The target is the CRISPR-associated endoribonuclease Cas2 from Chloroflexota: MMTIVIYDISDDKVRTTVAAACLDYGLDRIQFSAFSGNLSRNYQEALMMKIRRRVGRKPASVQLFTICAEDWARRIEVLVAEKAGSGGPGKHGEHAEEADRDDEEI

The starting binder is a 121-residue nanobody: EVQLVESGGGVVQPGGSLRLSCAASGFTFSEYFMSWVRQAPGKGPEWVSWITDIEDFKFYADSVKGRFTISRDNSKNTLYLQMNSLRPEDTALYYCARDSGDPDYFGFDYSSQGTLVTVSS

Here is the predicted structure of the unmutated complex.
Amino acid sequence: MMTIVIYDISDDKVRTTVAAACLDYGLDRIQFSAFSGNLSRNYQEALMMKIRRRVGRKPASVQLFTICAEDWARRIEVLVAEKAGSGGPGKHGEHAEEADRDDEEI
Amino acid sequence: EVQLVESGGGVVQPGGSLRLSCAASGFTFSEYFMSWVRQAPGKGPEWVSWITDIEDFKFYADSVKGRFTISRDNSKNTLYLQMNSLRPEDTALYYCARDSGDPDYFGFDYSSQGTLVTVSS
């Protein structure tokens, strides 16, 4: 079943470990704080259990959605590639640095 | 020093109910995630249910969803499993287990000895 995980996590360390959990489960990053991929229901639950453990008591919002194959195939995308050098890679807040390491332009 | 002692097992008819308790000592119970695990005769261990430290998340194996409820009382250092609509296939040794806390790996570092639940006519 196609799975989307989205989150809003302010603590940089927690956000990084949550992103790592999504990658470890074979999900692909689709947005700054969003991942998608095929997971069984058991793996969806196992992933959310791991995420809950990594969040601990830090403020976090994490949601998992399941999408049937028909709806996934009908998704509409707009992609405009980021120009080389347009934003210059500077040091940003912690969340930006961590997410940018895996958040390559499509 | 970590001790987990379960109780509440017994013999019950199909469709019946039991409530298991697991008393914890030797650690700060309220800081740990906990699980129930069962092992039927001649089978390997089967994870049954899992609960977070503050009870904000509960997860269940598919075989028990809708019939079993995990809960905890942190003021009494006690974990519970309410088992309803019991079936013969629920016959097993049930034990509670403390989550190891490893962020990368789901595992237990301590478990109780177990209490036998038998579901038969």

Numbering runs sequentially along each chain, with no antibody scheme applied. Every structure and binding outcome here is computed, and none is measured.

The site is mostly helical and strongly basic. Target K50, R52, R53 and R54 lie on helix along with E45 and the hydrophobic M49, while target R57 sits in a loop. The nanobody meets these charges with aspartates: D53 pairs with target R52 and R57, D56 with target R52, D99 with target R53, and D104 with target R54. Binder W47, W50, F59 and F106 gather around target M49, and binder K65 pairs with target E45. Each step alters the incumbent, the best design so far, and is compared with it. Substitutions always refer to the binder.

## Step 1: D102K

Taken alone, the D102K variant is predicted to bind far less tightly than the incumbent. Binder D102, in the third hypervariable loop (CDR3), makes a backbone hydrogen bond to target R53. With lysine there, the model cannot place the binder reliably. A long, positive side chain plausibly sits badly beside arginine. The starting design stays.

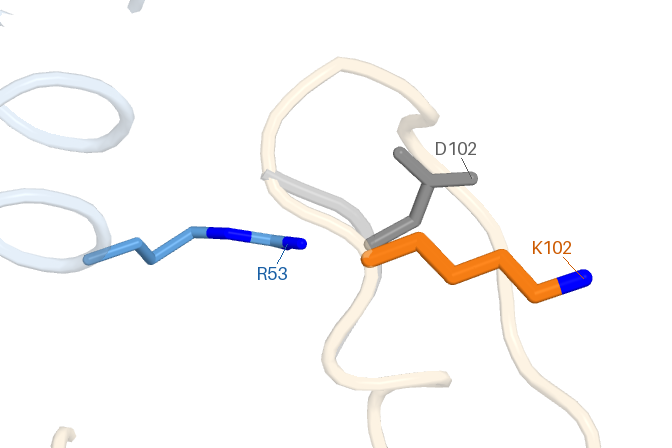
D102K is overlaid on the earlier pose near target R53, with the old side chain gray, the new one orange and the target residue blue. Each close-up shows one of several predicted models, with close polar atoms joined by dashes; the text goes by what most predictions agree on, which may be fewer bonds.

## Step 2: D56E+F57W+P103W

Per the model, D56E+F57W+P103W probably impairs recognition of the target. In CDR2, D56 forms a salt bridge with target R52 and F57 rests against the same arginine, while binder P103 makes a backbone hydrogen bond to target R54. All three side chains grow, and no dependable pose results. Crowding is possible, but no single substitution can be blamed. The set is dropped.

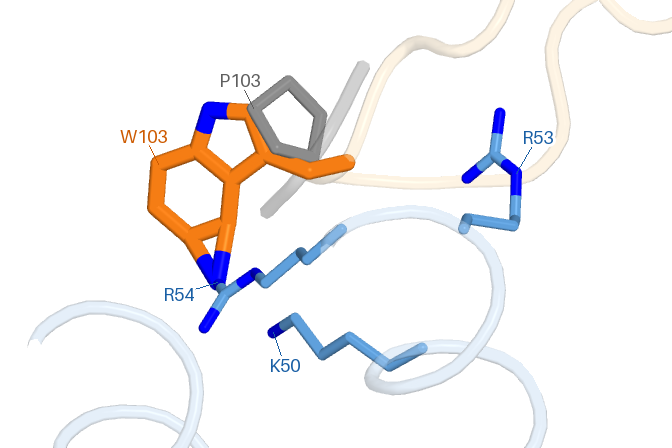
P103W is shown with target K50, R53 and R54.

## Step 3: I54T+S100Y

For predicted binding, I54T+S100Y is about neutral. Binder position 54 only grazes target R52 as either isoleucine or threonine, and position 100 finds no lasting contact as serine or tyrosine. Both seem peripheral, and the incumbent remains.

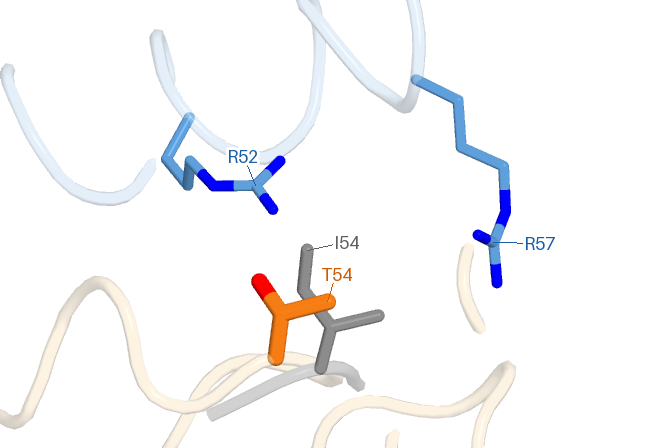
I54T is shown with target R52 and R57.

## Step 4: D102P

One would expect the D102P variant to bind far more weakly than the incumbent. Where aspartate gives a backbone hydrogen bond to target R53, proline gives no trustworthy complex. Proline lacks an amide hydrogen and restricts the backbone, so it may distort the loop. It is not kept.

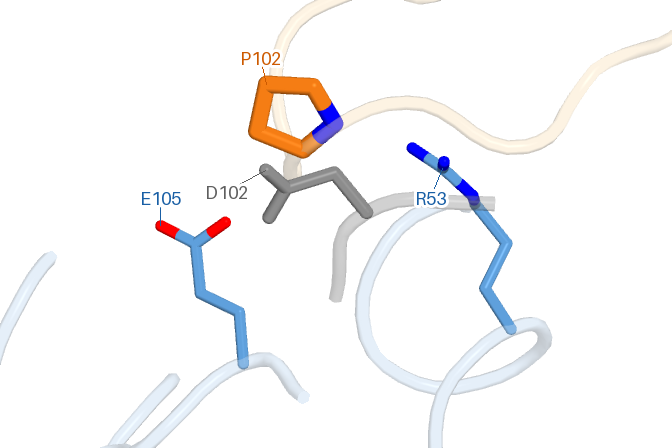
D102P is shown with the target's R53 and E105.

## Step 5: D102N+Y105R+F106I

Taken as a whole, the D102N+Y105R+F106I variant may well bind as tightly as the incumbent in the model. Binder N102 keeps the backbone hydrogen bond to target R53, and binder R105 makes one where tyrosine only brushed that residue. Isoleucine at 106 still lies against target M49, and binder F57 gains contact with target M48.

Asparagine resembles aspartate without the charge, so position 102 may depend more on a short polar side chain than on acidity, although the other substitutions could mask a cost. The incumbent is unchanged.

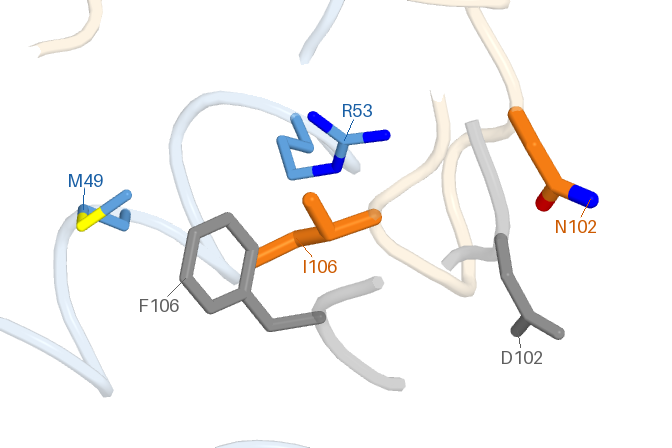
F106I and D102N are shown with target M49 and R53.

## Step 6: D56Y+Y105D

Per the model, D56Y+Y105D probably impairs recognition severely. The pair removes the carboxylate that bridges to target R52 and replaces a tyrosine that lightly touches target R53. The variant has no reliable pose, and this step cannot separate the two effects. Neither substitution is carried forward here.

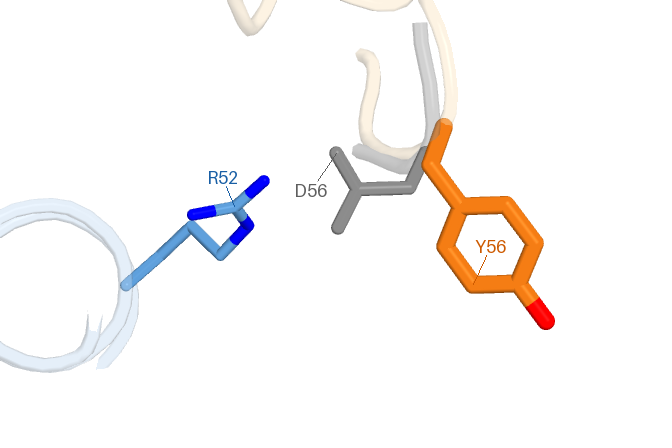
D56Y is overlaid on the earlier pose beside target R52.

## Step 7: D56G

For predicted binding, D56G is very harmful. Glycine cannot form the salt bridge to target R52, and the binder's placement becomes uncertain. Since nothing bulky is added, the missing carboxylate is a likely cause, perhaps together with a looser loop. D56 stays.

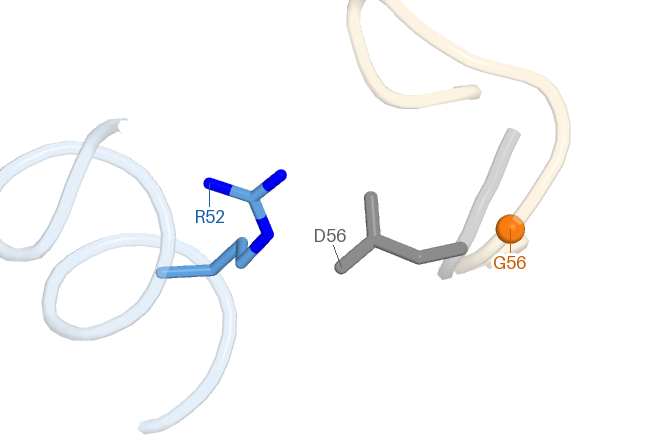
D56G is overlaid on the earlier pose beside target R52.

## Step 8: D104H

One would expect the D104H variant to bind much more weakly than the incumbent. Binder D104 makes a backbone hydrogen bond to target K50 and a salt bridge with target R54. Histidine is larger and mostly neutral, and with it the model settles on no convincing arrangement. It is discarded.

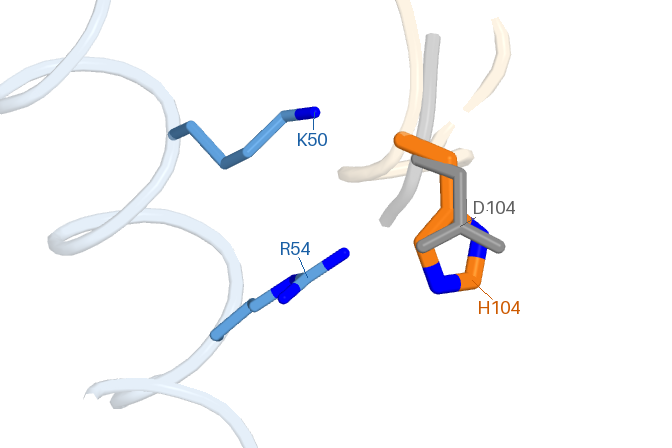
D104H is overlaid on the earlier pose near target K50 and R54.

## Step 9: D104T

Taken alone, the D104T variant is predicted to bind about as tightly as the incumbent. Threonine gives up the hydrogen bond to target K50 and only skims target R54, while binder F59 picks up target M48. The salt bridge thus appears dispensable, and histidine's difficulty may lie in its size or shape. With no gain, D104 is retained.

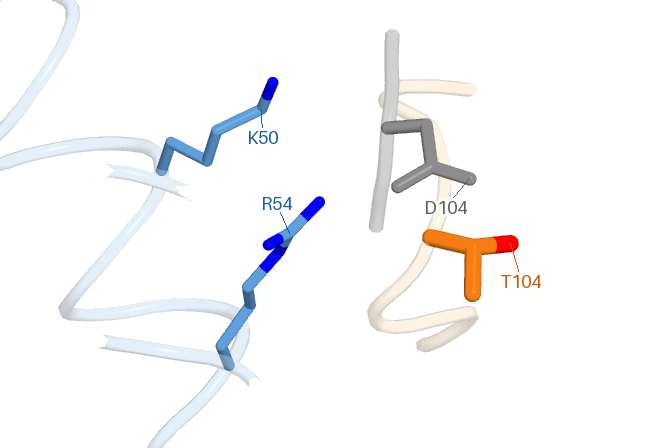
D104T is shown with target K50 and R54.

## Step 10: D56W

Per the model, D56W probably impairs recognition greatly. An indole ring can stack on arginine in principle, but exchanging the salt bridge to target R52 for that possibility leaves no credible pose. Large and small neutral replacements fare alike, which points to the loss of aspartate itself. The incumbent stands.

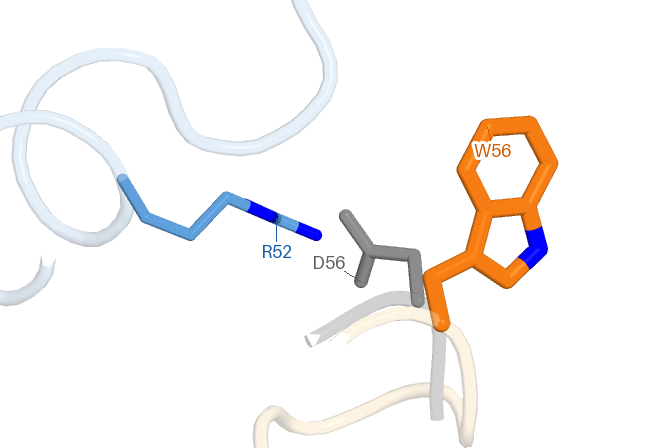
D56W is overlaid on the earlier pose beside target R52.

## Step 11: G107T

For predicted binding, G107T is beneficial. Neither glycine nor threonine at this CDR3 position touches the target consistently, so the contacts do not explain the gain. One possibility is that the branched side chain steadies the loop next to binder F106. The G107T variant becomes the incumbent.

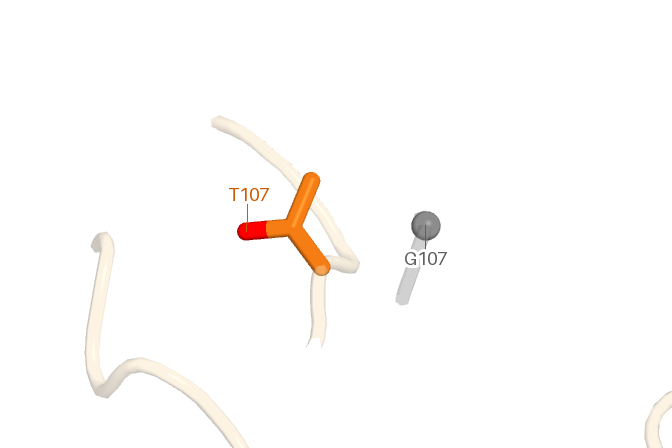
G107T is shown, with no target residue near enough to draw.

## Step 12: F33W+G101E+Y105D

One would expect the F33W+G101E+Y105D variant to bind more weakly than the incumbent. In CDR1, W33 lies against target R52 and R53 just as phenylalanine does. Binder E101 just reaches target R53, where glycine has no stable contact, and binder D105 turns a glancing touch on that arginine into a backbone hydrogen bond. However, binder W50 loses its packing with target R52, and binder F59 with target E45. Those losses may outweigh the additions, and the set is dropped.

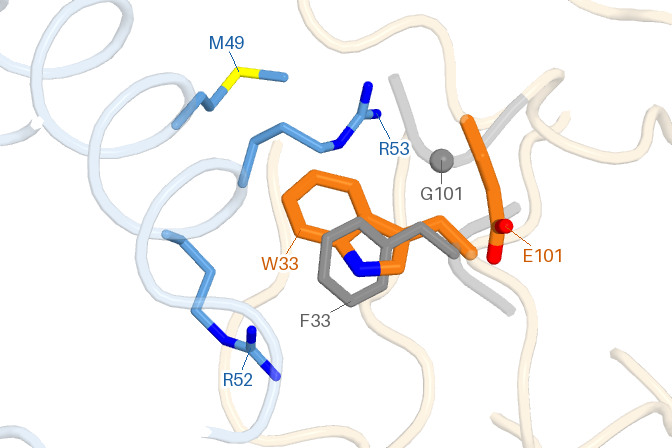
F33W and G101E are shown with target M49, R52 and R53.

## Step 13: S100T+G101E+Y105D

Taken as a whole, the S100T+G101E+Y105D variant is predicted to bind more tightly than the incumbent. Binder position 100 still has no lasting contact, but E101 now forms a salt bridge with target R57, and binder D105 again makes the backbone hydrogen bond to target R53. Their neighbours adjust: binder F33 leaves target R52 and R53 for target R57, binder W50 gains target R53, and binder F57 gains target M48. Binder D53 loses its salt bridge to target R52.

Extra negative charge plausibly suits this basic surface, yet the same acids appear in step 12, so their value seems to depend on the surrounding residues. All three substitutions join G107T in the incumbent.

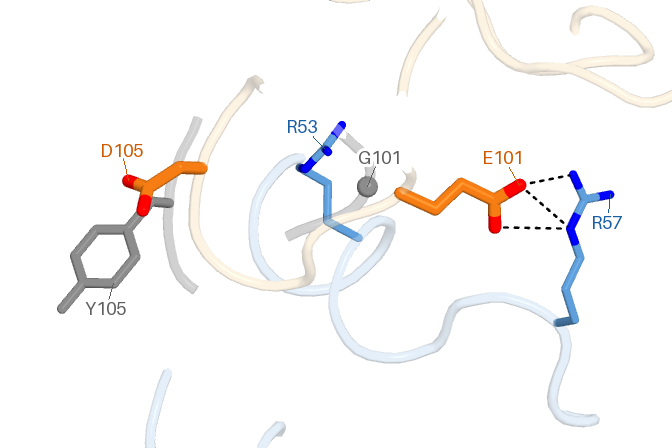
G101E and Y105D are shown with target R53 and R57.

## Step 14: D56R+D105I

Per the model, D56R+D105I probably impairs recognition badly. The replaced aspartates supply the salt bridge to target R52 and a backbone hydrogen bond to target R53, and the variant cannot be placed with confidence. Arginine facing arginine is likely repulsive, though the share of D105I is unknown. Both aspartates stay.

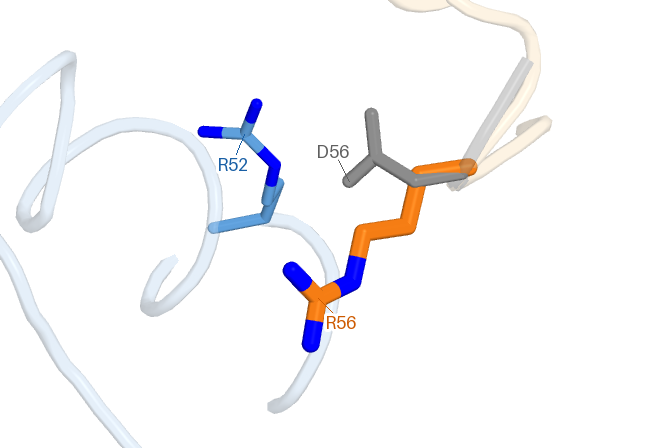
D56R is overlaid on the earlier pose beside target R52.

## Step 15: E101D

For predicted binding, E101D is very harmful. Glutamate bridges to target R57, whereas aspartate holds no persistent contact, and the return of binder D53's bridge to target R52 does not compensate. The charge is the same and the side chain is one methylene shorter, so reach is the likely issue. E101 is retained.

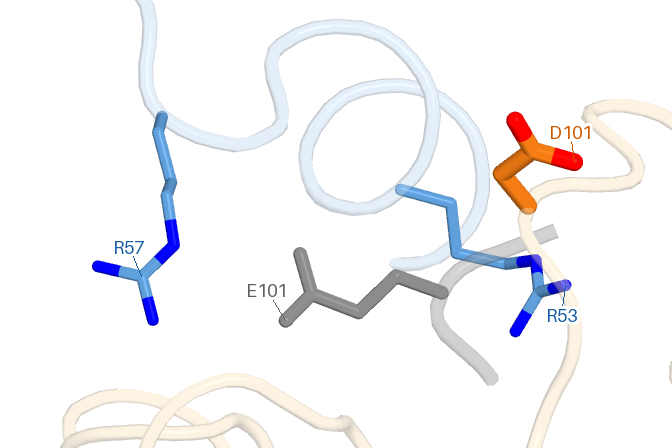
E101D is shown with target R53 and R57.

## Step 16: D56L

One would expect the D56L variant to bind far more weakly than the incumbent. Leucine branches like aspartate but is nonpolar, and it loses the bridge to target R52 without finding another partner. The effect spreads: binder F59 comes away from target E45 and A46, and binder K65 loses a hydrogen bond to target N42. This suggests that D56 helps hold the wider interface in position, and it stays.

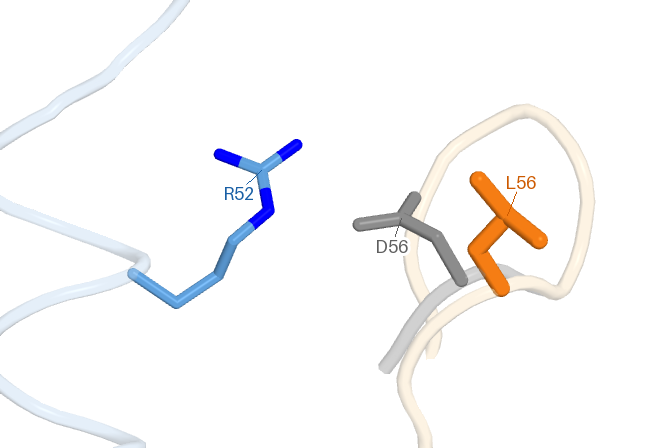
D56L is shown with target R52.

## Step 17: E31W+D99W+D102I

Taken as a whole, the E31W+D99W+D102I variant is predicted to bind far less tightly than the incumbent. Binder E31 makes a backbone hydrogen bond to target R57, while binder D99 and D102 engage target R53 through a salt bridge and a backbone hydrogen bond, respectively. With hydrophobic residues in place of these acids, no reliable complex emerges. They probably suit the arginines poorly, though their separate costs are unknown. None is kept.

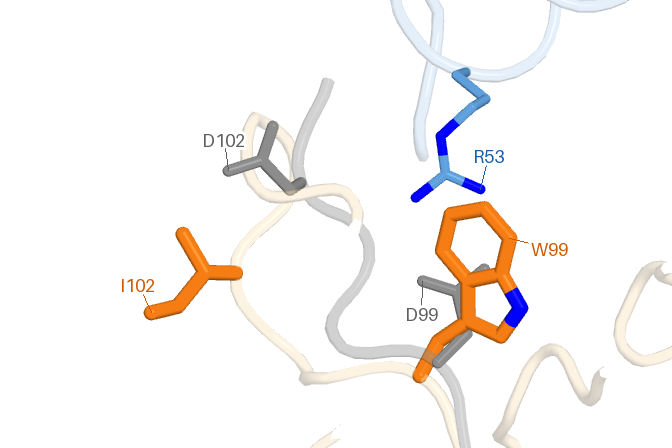
D99W and D102I are overlaid on the earlier pose near target R53.

## Step 18: F33W+F59Y

Per the model, F33W+F59Y probably enhances recognition of the target. Binder position 33 trades contact with target R57 for packing against target R53 and G56, where the broader ring may fit well. Binder Y59 keeps phenylalanine's contacts with target E45, A46 and M49. Neither substitution is isolated, and F33W also belongs to the unfavorable set in step 12, so the credit goes to the pair. Both are carried forward.

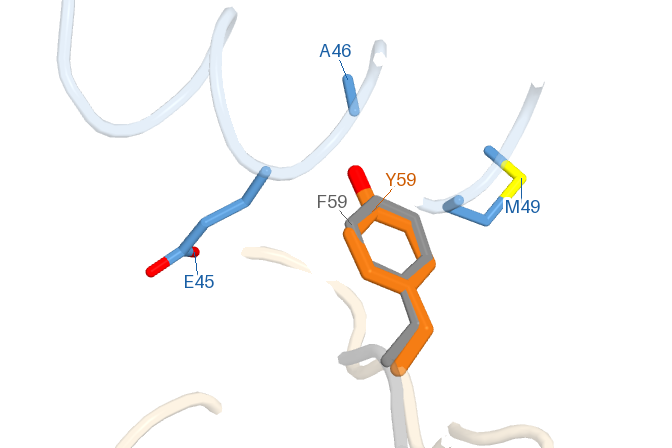
F59Y is shown with target E45, A46 and M49.

## The resulting design

The best design overall carries F33W+F59Y+S100T+G101E+Y105D+G107T: EVQLVESGGGVVQPGGSLRLSCAASGFTFSEYWMSWVRQAPGKGPEWVSWITDIEDFKYYADSVKGRFTISRDNSKNTLYLQMNSLRPEDTALYYCARDTEDPDDFTFDYSSQGTLVTVSS

It is predicted to bind far better than the starting nanobody, and its interface is modelled with confidence.

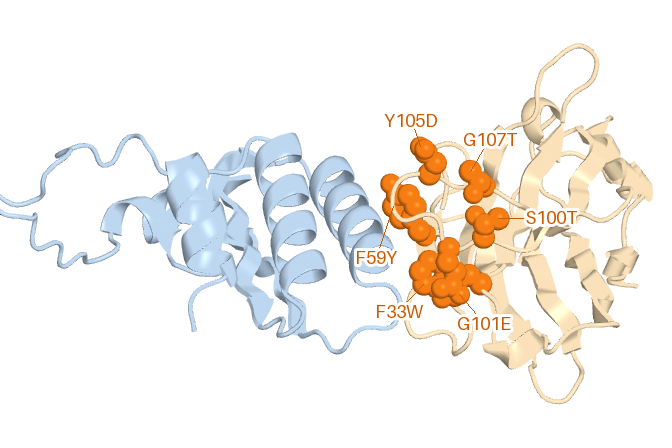
The final complex is shown with the target pale blue, the binder pale orange and the side chains that differ from the start as orange spheres.

## What this target wants

The predictions favor acids placed precisely against the target's arginines. The clearest cases are aspartate at binder position 56, facing target R52, and glutamate at 101, long enough to reach target R57. Binder D53 and D99 add salt bridges to target R57 and R53, respectively, though neither is tested alone. Binder positions 102 and 105 make backbone hydrogen bonds to target R53, with 102 apparently wanting a short polar residue such as aspartate or asparagine. Position 104 accepts aspartate or threonine.

The favored design also lays aromatic rings over target M49 and the long side chains of target R52 and R53, using binder W33, W50, F57, Y59 and F106. Threonine is preferred to glycine at binder position 107, despite making no steady contact.

The predictions argue against replacing binder D56, shortening E101, putting lysine or proline at 102 or histidine at 104, and exchanging several interface acids for hydrophobic bulk.